# Fitting a two-helix minibinder to a bacterial aldehyde-activating protein

The binder covers a surface made mostly of loops on a bacterial aldehyde-activating protein. Valine, tryptophan, proline and leucine form a hydrophobic patch there, bordered by acidic side chains.

Target sequence: MKTTYHDSCHCGAVRYAAALDLSEGVRRCNCSYCAKTRYAKAFTGDDELTILAGKEMLADYRGPDSVWPEDHIHHRFCTRCGVQVFSRGYLENFGGWFYAVNTATLDDASDEELAAAPIIYENGREDRQEEAPAVTSYL

Starting binder: SERLRRITRKYERQMARFERFVRRLERKVRRGENPGGNRKRVANIREFMARMEEHFAALAAKVEEEEQ

The predicted pose of the binder on its target:
Amino acid sequence: MKTTYHDSCHCGAVRYAAALDLSEGVRRCNCSYCAKTRYAKAFTGDDELTILAGKEMLADYRGPDSVWPEDHIHHRFCTRCGVQVFSRGYLENFGGWFYAVNTATLDDASDEELAAAPIIYENGREDRQEEAPAVTSYL
Amino acid sequence: SERLRRITRKYERQMARFERFVRRLERKVRRGENPGGNRKRVANIREFMARMEEHFAALAAKVEEEEQ
């Protein structure tokens, strides 16, 4: 069942609401971006995230050698505190536009809700996200 | 160059994944499983793959020029 969570970066400048069903899983990926940012992400649809404050504080990051067209995944972070808050992207095999939300920003998710969420490990390094990588203990 | 080889390998892997996904959808069309919807999805994915090819060609050319 989807629940609306209220989210913020660390300094509070960026605030947003996201409708998520954490029972669908929290994903941890070994690709370099997700590993370097410690990104524990939950996916939701394009119409399920609303920026409530601080849109002007959001910067946009894409890797310099991305093979994806420009409208693919864009990672957003707060320019004041550096927290990566969510990503927006487009892939037809995900049904079009989507958000990935950093579950560390879910201010009103209880510890129990977060602990109950299944962890789905993804082998993004080899572009086989449907499979867990061999080593997951550091993700 | 190593940078160009990494980019090319990533591109080829992603295109192979899209080709496999398209083949799965085409089988669904042949079986009568949501054939109108799945034909539209195939068309959309092929259009995205064409944009990805164009982007890759531009990226590869830029990397080659930067490494001269």
């Amino acid at each position: 069942m989807k629940t609306t969570y209220h989210d913020s970066c660390h300094c509070g400048a960026v605030r947003y609401a996201a409708a998520l069903d954490l029972s669908e899983g929290v994903r941890r990926c070994n690709c370099s971006y997700c590993a370097k940012t410690r990104y524990a992400k939950a996916f939701t649809g394009d119409d399920e995230l609303t920026i409530l404050a601080g849109k002007e504080m959001l910067a946009d990051y894409r890797g310099p050698d991305s093979v994806w067209p420009e409208d693919h995944i864009h990672h957003r972070f707060c320019t004041r505190c550096g927290v990566q808050v969510f990503s927006r992207g487009y892939l037809e095999n995900f049904g079009g536009w989507f958000y990935a939300v950093n579950t560390a920003t879910l201010d009103d998710a209880s510890d129990e809700e977060l602990a109950a969420a299944p962890i789905i490990y993804e082998n993004g390094r080899e572009d086989r996200q449907e499979e867990a990588p061999a080593v997951t203990s550091y993700l | 160059s190593e940078r160009l080889r990494r980019i090319t390998r990533k591109y080829e892997r992603q295109m192979a994944r899209f080709e496999r996904f398209v083949r799965r959808l085409e089988r669904k069309v042949r079986r009568g499983e949501n054939p109108g919807g799945n034909r539209k999805r195939v068309a959309n994915i092929r259009e995205f793959m064409a944009r990805m090819e164009e982007h890759f060609a531009a990226l590869a050319a830029k990397v080659e020029e930067e490494e001269q």

All structures and outcomes here are computed predictions, with no experiment behind them. Among the residues named, those numbered below 60 belong to the binder and those above 60 to the target. Each design modifies the running best, initially the starting binder.

## R to Q at position 41, F to E at 48, M to F at 52

Problem: What do these three helix 2 substitutions do?

Solution: Computed binding goes down, and no reliable pose emerges. R41 only grazed target E92, but F48 and M52 both covered W68 and P69. A charged glutamate probably suits that hydrophobic patch poorly, though its effect is not isolated.

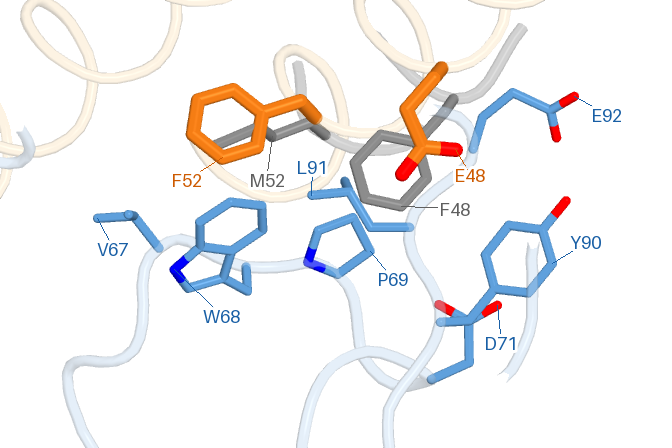
F to E at 48 and M to F at 52 near target W68 and P69, with old side chains gray, new ones orange and target residues blue. In every panel, a dashed line is a polar contact in that particular model; a bond that most other predictions lack is treated as absent in the text.

## R to H at position 3, F to Y at 21, L to H at 59

Problem: How do three polar rings fare?

Solution: The modelled interface deteriorates, leaving the binder's placement uncertain. R3 formed a salt bridge with target D65, F21 touched N93, and L59 rested against D65 and V67. Histidine, short and mostly neutral, may be unable to replace that bridge.

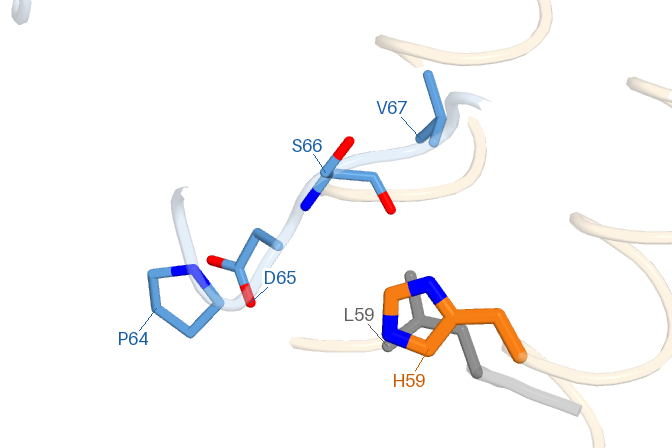
L to H at 59 beside target D65 and V67.

## R to Y at position 51

Problem: What happens when this helix 2 arginine becomes aromatic?

Solution: Computed binding drops, without a dependable pose. R51 lay against target P69 and paired with D71. Tyrosine cannot form that salt bridge, which may explain the decline.

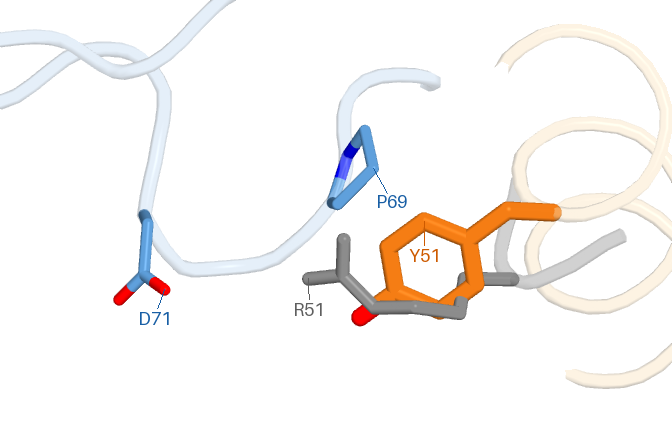
R to Y at 51 near target P69 and D71.

## R to L at position 13, M to V at 52, H to L at 55

Problem: What comes of branched hydrophobic residues at these sites?

Solution: The modelled interface deteriorates sharply, and the pose is unresolved. R13 paired with target D127, M52 covered V67, W68 and P69, and H55 hydrogen-bonded to the backbone of S66 and W68. Leucine side chains can supply neither polar interaction, a plausible cost.

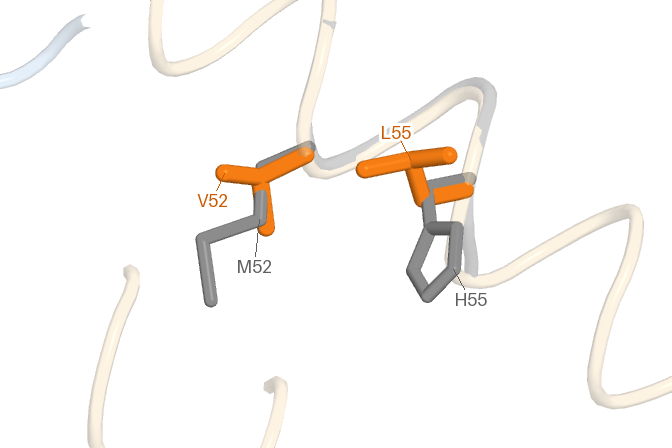
H to L at 55 and M to V at 52, with the old binder overlaid on the new pose.

## I to N at position 7, R to N at 51, H to E at 55

Problem: How do two amides and an acid perform?

Solution: Computed binding falls steeply, with no trustworthy placement. I7 touched target D65, while R51 and H55 met P69. Removing a positive charge and adding a negative one probably works against this acidic surface.

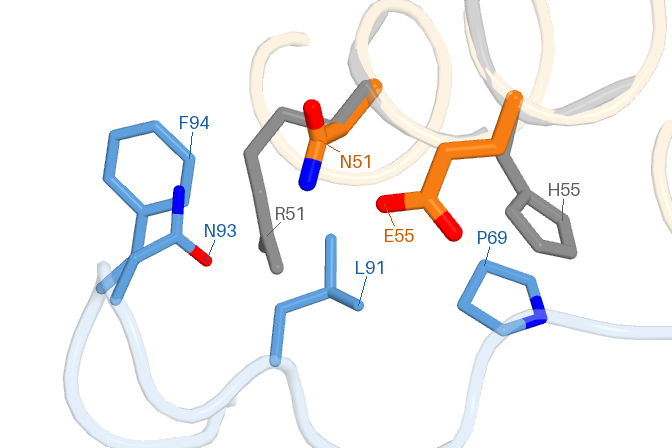
H to E at 55 and R to N at 51 near target P69 and L91, with the old binder overlaid on the new pose.

## N to H at position 44

Problem: Does histidine at this helix 2 site matter?

Solution: Computed binding is essentially unchanged, so the starting binder remains the running best. Packing against target E92 gives way to a hydrogen bond, apparently an even trade.

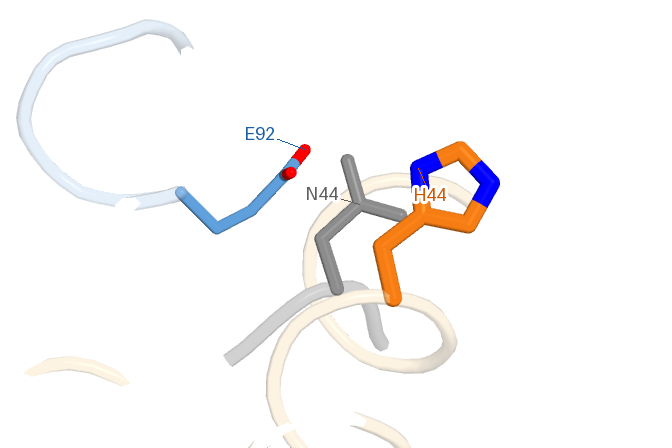
N to H at 44 beside target E92.

## R to K at positions 3 and 41, L to I at 59

Problem: What follows from three conservative substitutions?

Solution: The modelled interface deteriorates badly, and no convincing pose remains. R3 and L59 both met target D65, while R41 skimmed E92. Charge is preserved, so reach or shape may matter, but the contacts do not explain so large a loss.

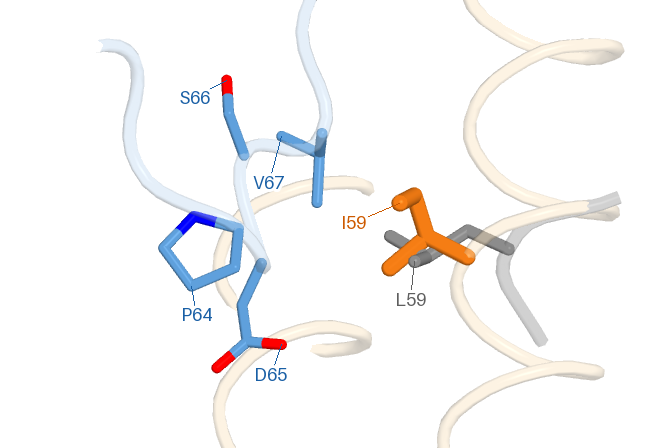
L to I at 59 near target D65 and V67.

## N to R at position 44

Problem: How does arginine compare with asparagine here?

Solution: Computed binding goes up, making this the running best. R44 keeps the packing against target E92 and adds a salt bridge. Since histidine's hydrogen bond made little difference, the full positive charge is the likely advantage.

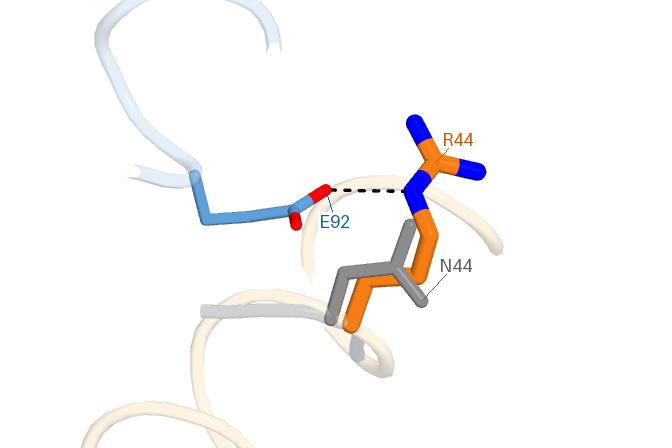
N to R at 44 beside target E92.

## R to M at position 44, R to K at 51, L to F at 59

Problem: How does helix 2 take these substitutions?

Solution: Computed binding goes far down, and the pose becomes uncertain. Methionine cannot retain R44's salt bridge to target E92, a likely contributor. Changing R51 beside P69 and enlarging L59 beside D65 may also matter.

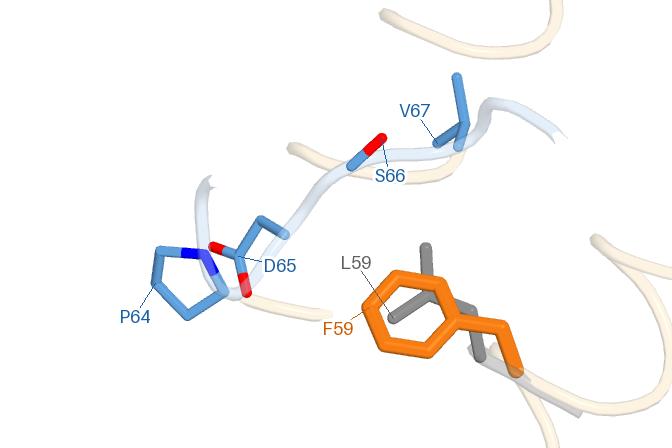
L to F at 59 near target D65 and V67.

## H to N at position 55

Problem: What does a small amide do late in helix 2?

Solution: The modelled interface deteriorates greatly. H55 hydrogen-bonded to the target backbone at S66 and W68. N55 bonds at V67 and W68 instead and no longer packs against W68, perhaps because it is smaller. Binder K10, F18 and F48 each lose a contact too.

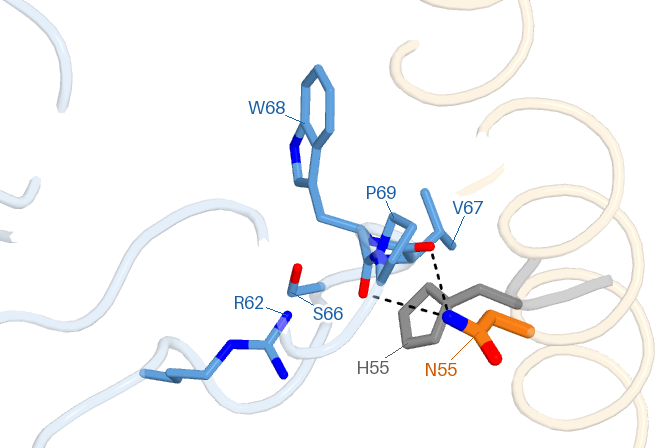
H to N at 55 beside target S66, V67 and W68.

## Q to K at position 14, G to E at 37, H to N at 55

Problem: How does the same asparagine behave with a further substitution on each helix?

Solution: The modelled interface improves, and all three enter the running best. K14 replaces glutamine's hydrogen bond to target D127 with a salt bridge while still touching W68, and binder R17 also pairs with D127. N55 makes the contacts it made alone, and E37 has no lasting target contact. The new charge pairs plausibly explain the gain, although K14 and E37 are not tested separately.

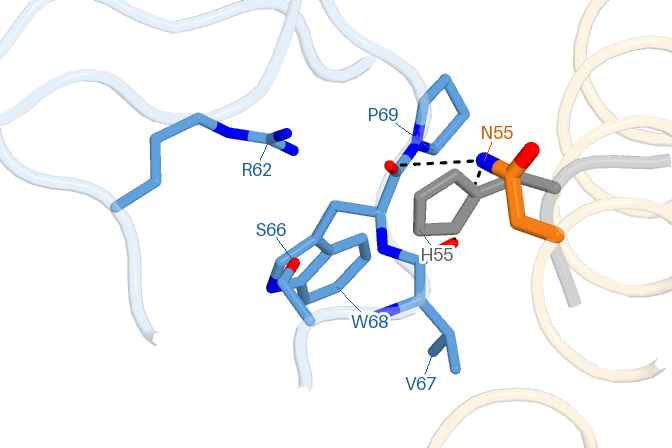
H to N at 55 near target V67 and W68.

## R to N at position 44

Problem: What happens when the original asparagine returns?

Solution: Computed binding drops sharply. N44 touches and hydrogen-bonds to target E92, but the salt bridge disappears, as does R17's bridge to D127. This single reversal supports a preference for positive charge at position 44.

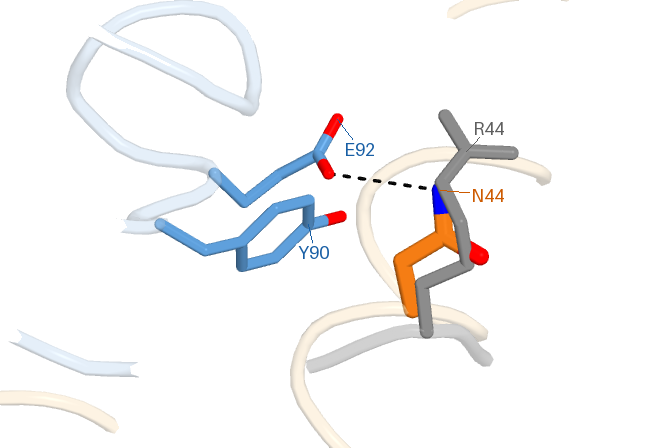
R to N at 44 near target Y90 and E92.

## K to N at position 14, F to K at 18, R to Q at 41

Problem: What does redistributing positive charge do?

Solution: The modelled interface deteriorates. N14 offers target D127 a hydrogen bond in place of a salt bridge, and Q41 loses the bridge R41 now makes to E92. K18 pairs with E92 but gives up phenylalanine's contact with L91. The new pairing seems insufficient to cover those losses.

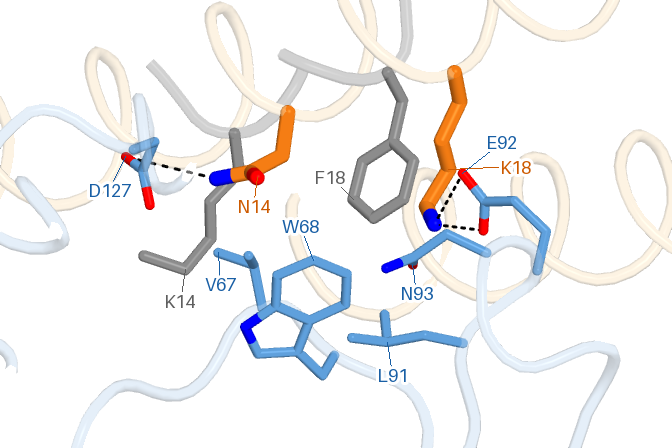
F to K at 18 and K to N at 14 near target W68, E92 and D127.

## R to W at position 13, K to I at 14, R to N at 44

Problem: How does the binder fare with these three sites neutral?

Solution: Computed binding goes down heavily. W13 touches target R128, I14 touches W68 and N44 touches E92, but the former salt bridges to E126, D127 and E92 are gone. Packing alone appears a poor substitute along this acidic border.

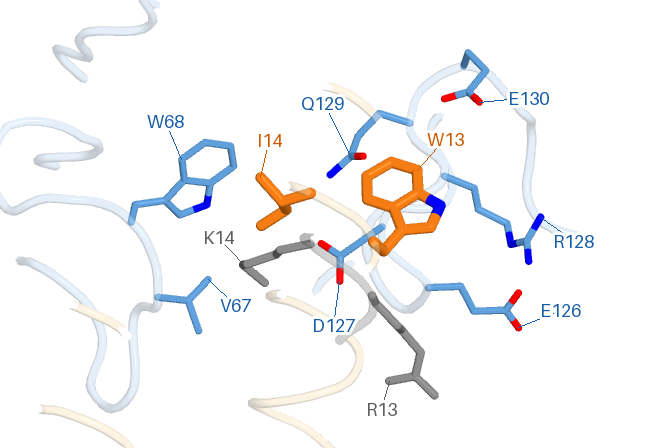
R to W at 13 and K to I at 14 near target W68, D127 and R128.

## R to K at position 41, R to Y at 44, M to R at 52

Problem: What follows from rearranging helix 2's charges?

Solution: The modelled interface deteriorates severely, with no credible pose. Both original arginines paired with target E92, and M52 covered W68 and P69. Tyrosine removes one charge pair, while R52 probably brings charge onto hydrophobic surface.

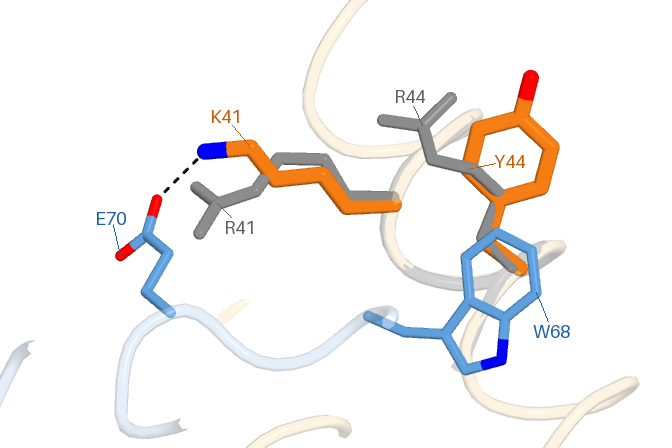
R to Y at 44 and R to K at 41 near target W68 and E70, with the old binder overlaid on the new pose.

## K to M at position 14, I to Y at 45, R to V at 51

Problem: How does a less charged binding face perform?

Solution: Computed binding falls a long way. V51 retains target P69 and Y45 adds a hydrogen bond to N93's backbone. M14 touches V67 and W68, but the salt bridges from positions 14 and 17 to D127 vanish, which may outweigh the additions.

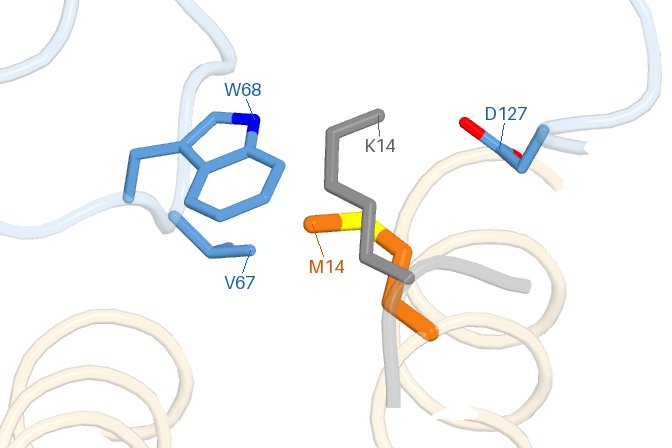
K to M at 14 near target V67, W68 and D127.

## R to H at position 3, F to W at 18, L to T at 59

Problem: What do a larger ring and substitutions near both ends produce?

Solution: The modelled interface deteriorates steeply, leaving the placement in doubt. F18 fitted against target W68 and L91, where tryptophan may be too bulky. Disturbing the contacts of R3 and L59 with D65 could equally be responsible.

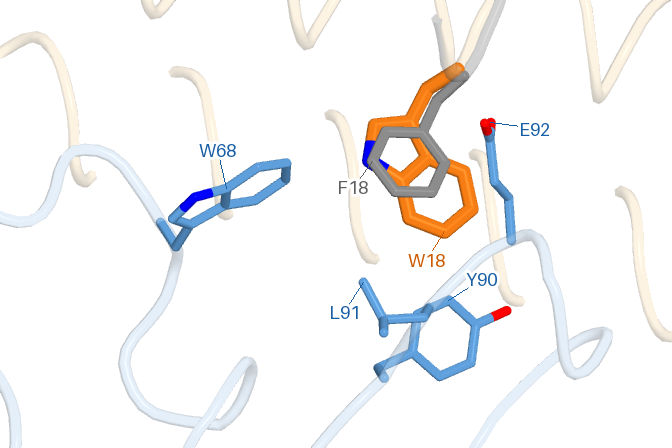
F to W at 18 near target W68 and L91, with the old binder overlaid on the new pose.

## K to S at position 10, K to A at 40, I to S at 45

Problem: What is the effect of three smaller side chains?

Solution: Computed binding rises, and this becomes the running best. Position 10 only brushes the target before and after, position 40 makes no sustained contact, and S45 largely withdraws from target E92. Elsewhere, R13 gains a salt bridge to D127 as R17 loses one. These contacts do not clearly explain the gain.

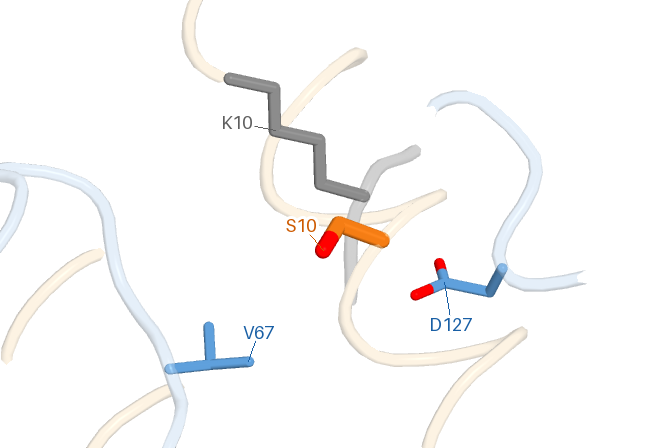
K to S at 10 near target V67 and D127.

## What this target wants from a binder

That last design is the overall best, with computed binding far above the start and a confidently predicted interface. It carries the new residues S10, K14, E37, A40, R44, S45 and N55.

Final binder: SERLRRITRSYERKMARFERFVRRLERKVRRGENPGENRARVARSREFMARMEENFAALAAKVEEEEQ

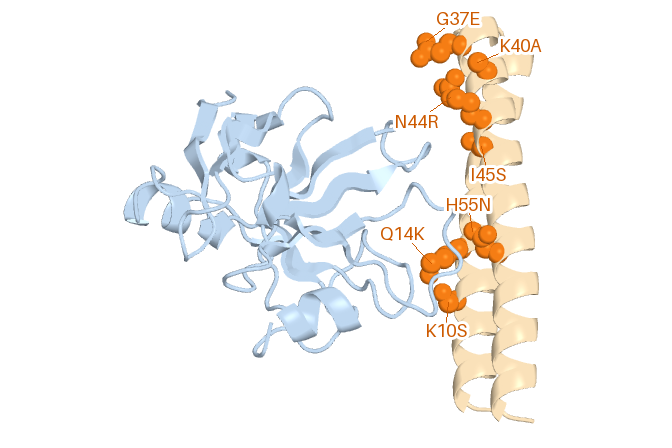
The final complex, with the target pale blue, the binder pale orange and side chains that differ from the start as orange spheres.

The predictions favor a hydrophobic center, with binder F18, F48 and M52 covering target V67, W68, P69 and L91. Around it they favor long, positive side chains: R3 at target D65, R41 and R44 at E92, and R13, K14 and R17 around D127 and E130. Arginine at position 44 has the clearest support, from single substitutions in both directions.

Position 55 hydrogen-bonds to the target's backbone, but asparagine there is favored only alongside other substitutions. The predictions argue against neutralizing the side chains that pair with the acidic border. Less certainly, since these substitutions came in groups, they also disfavor putting charge into the hydrophobic center or replacing R3 and L59.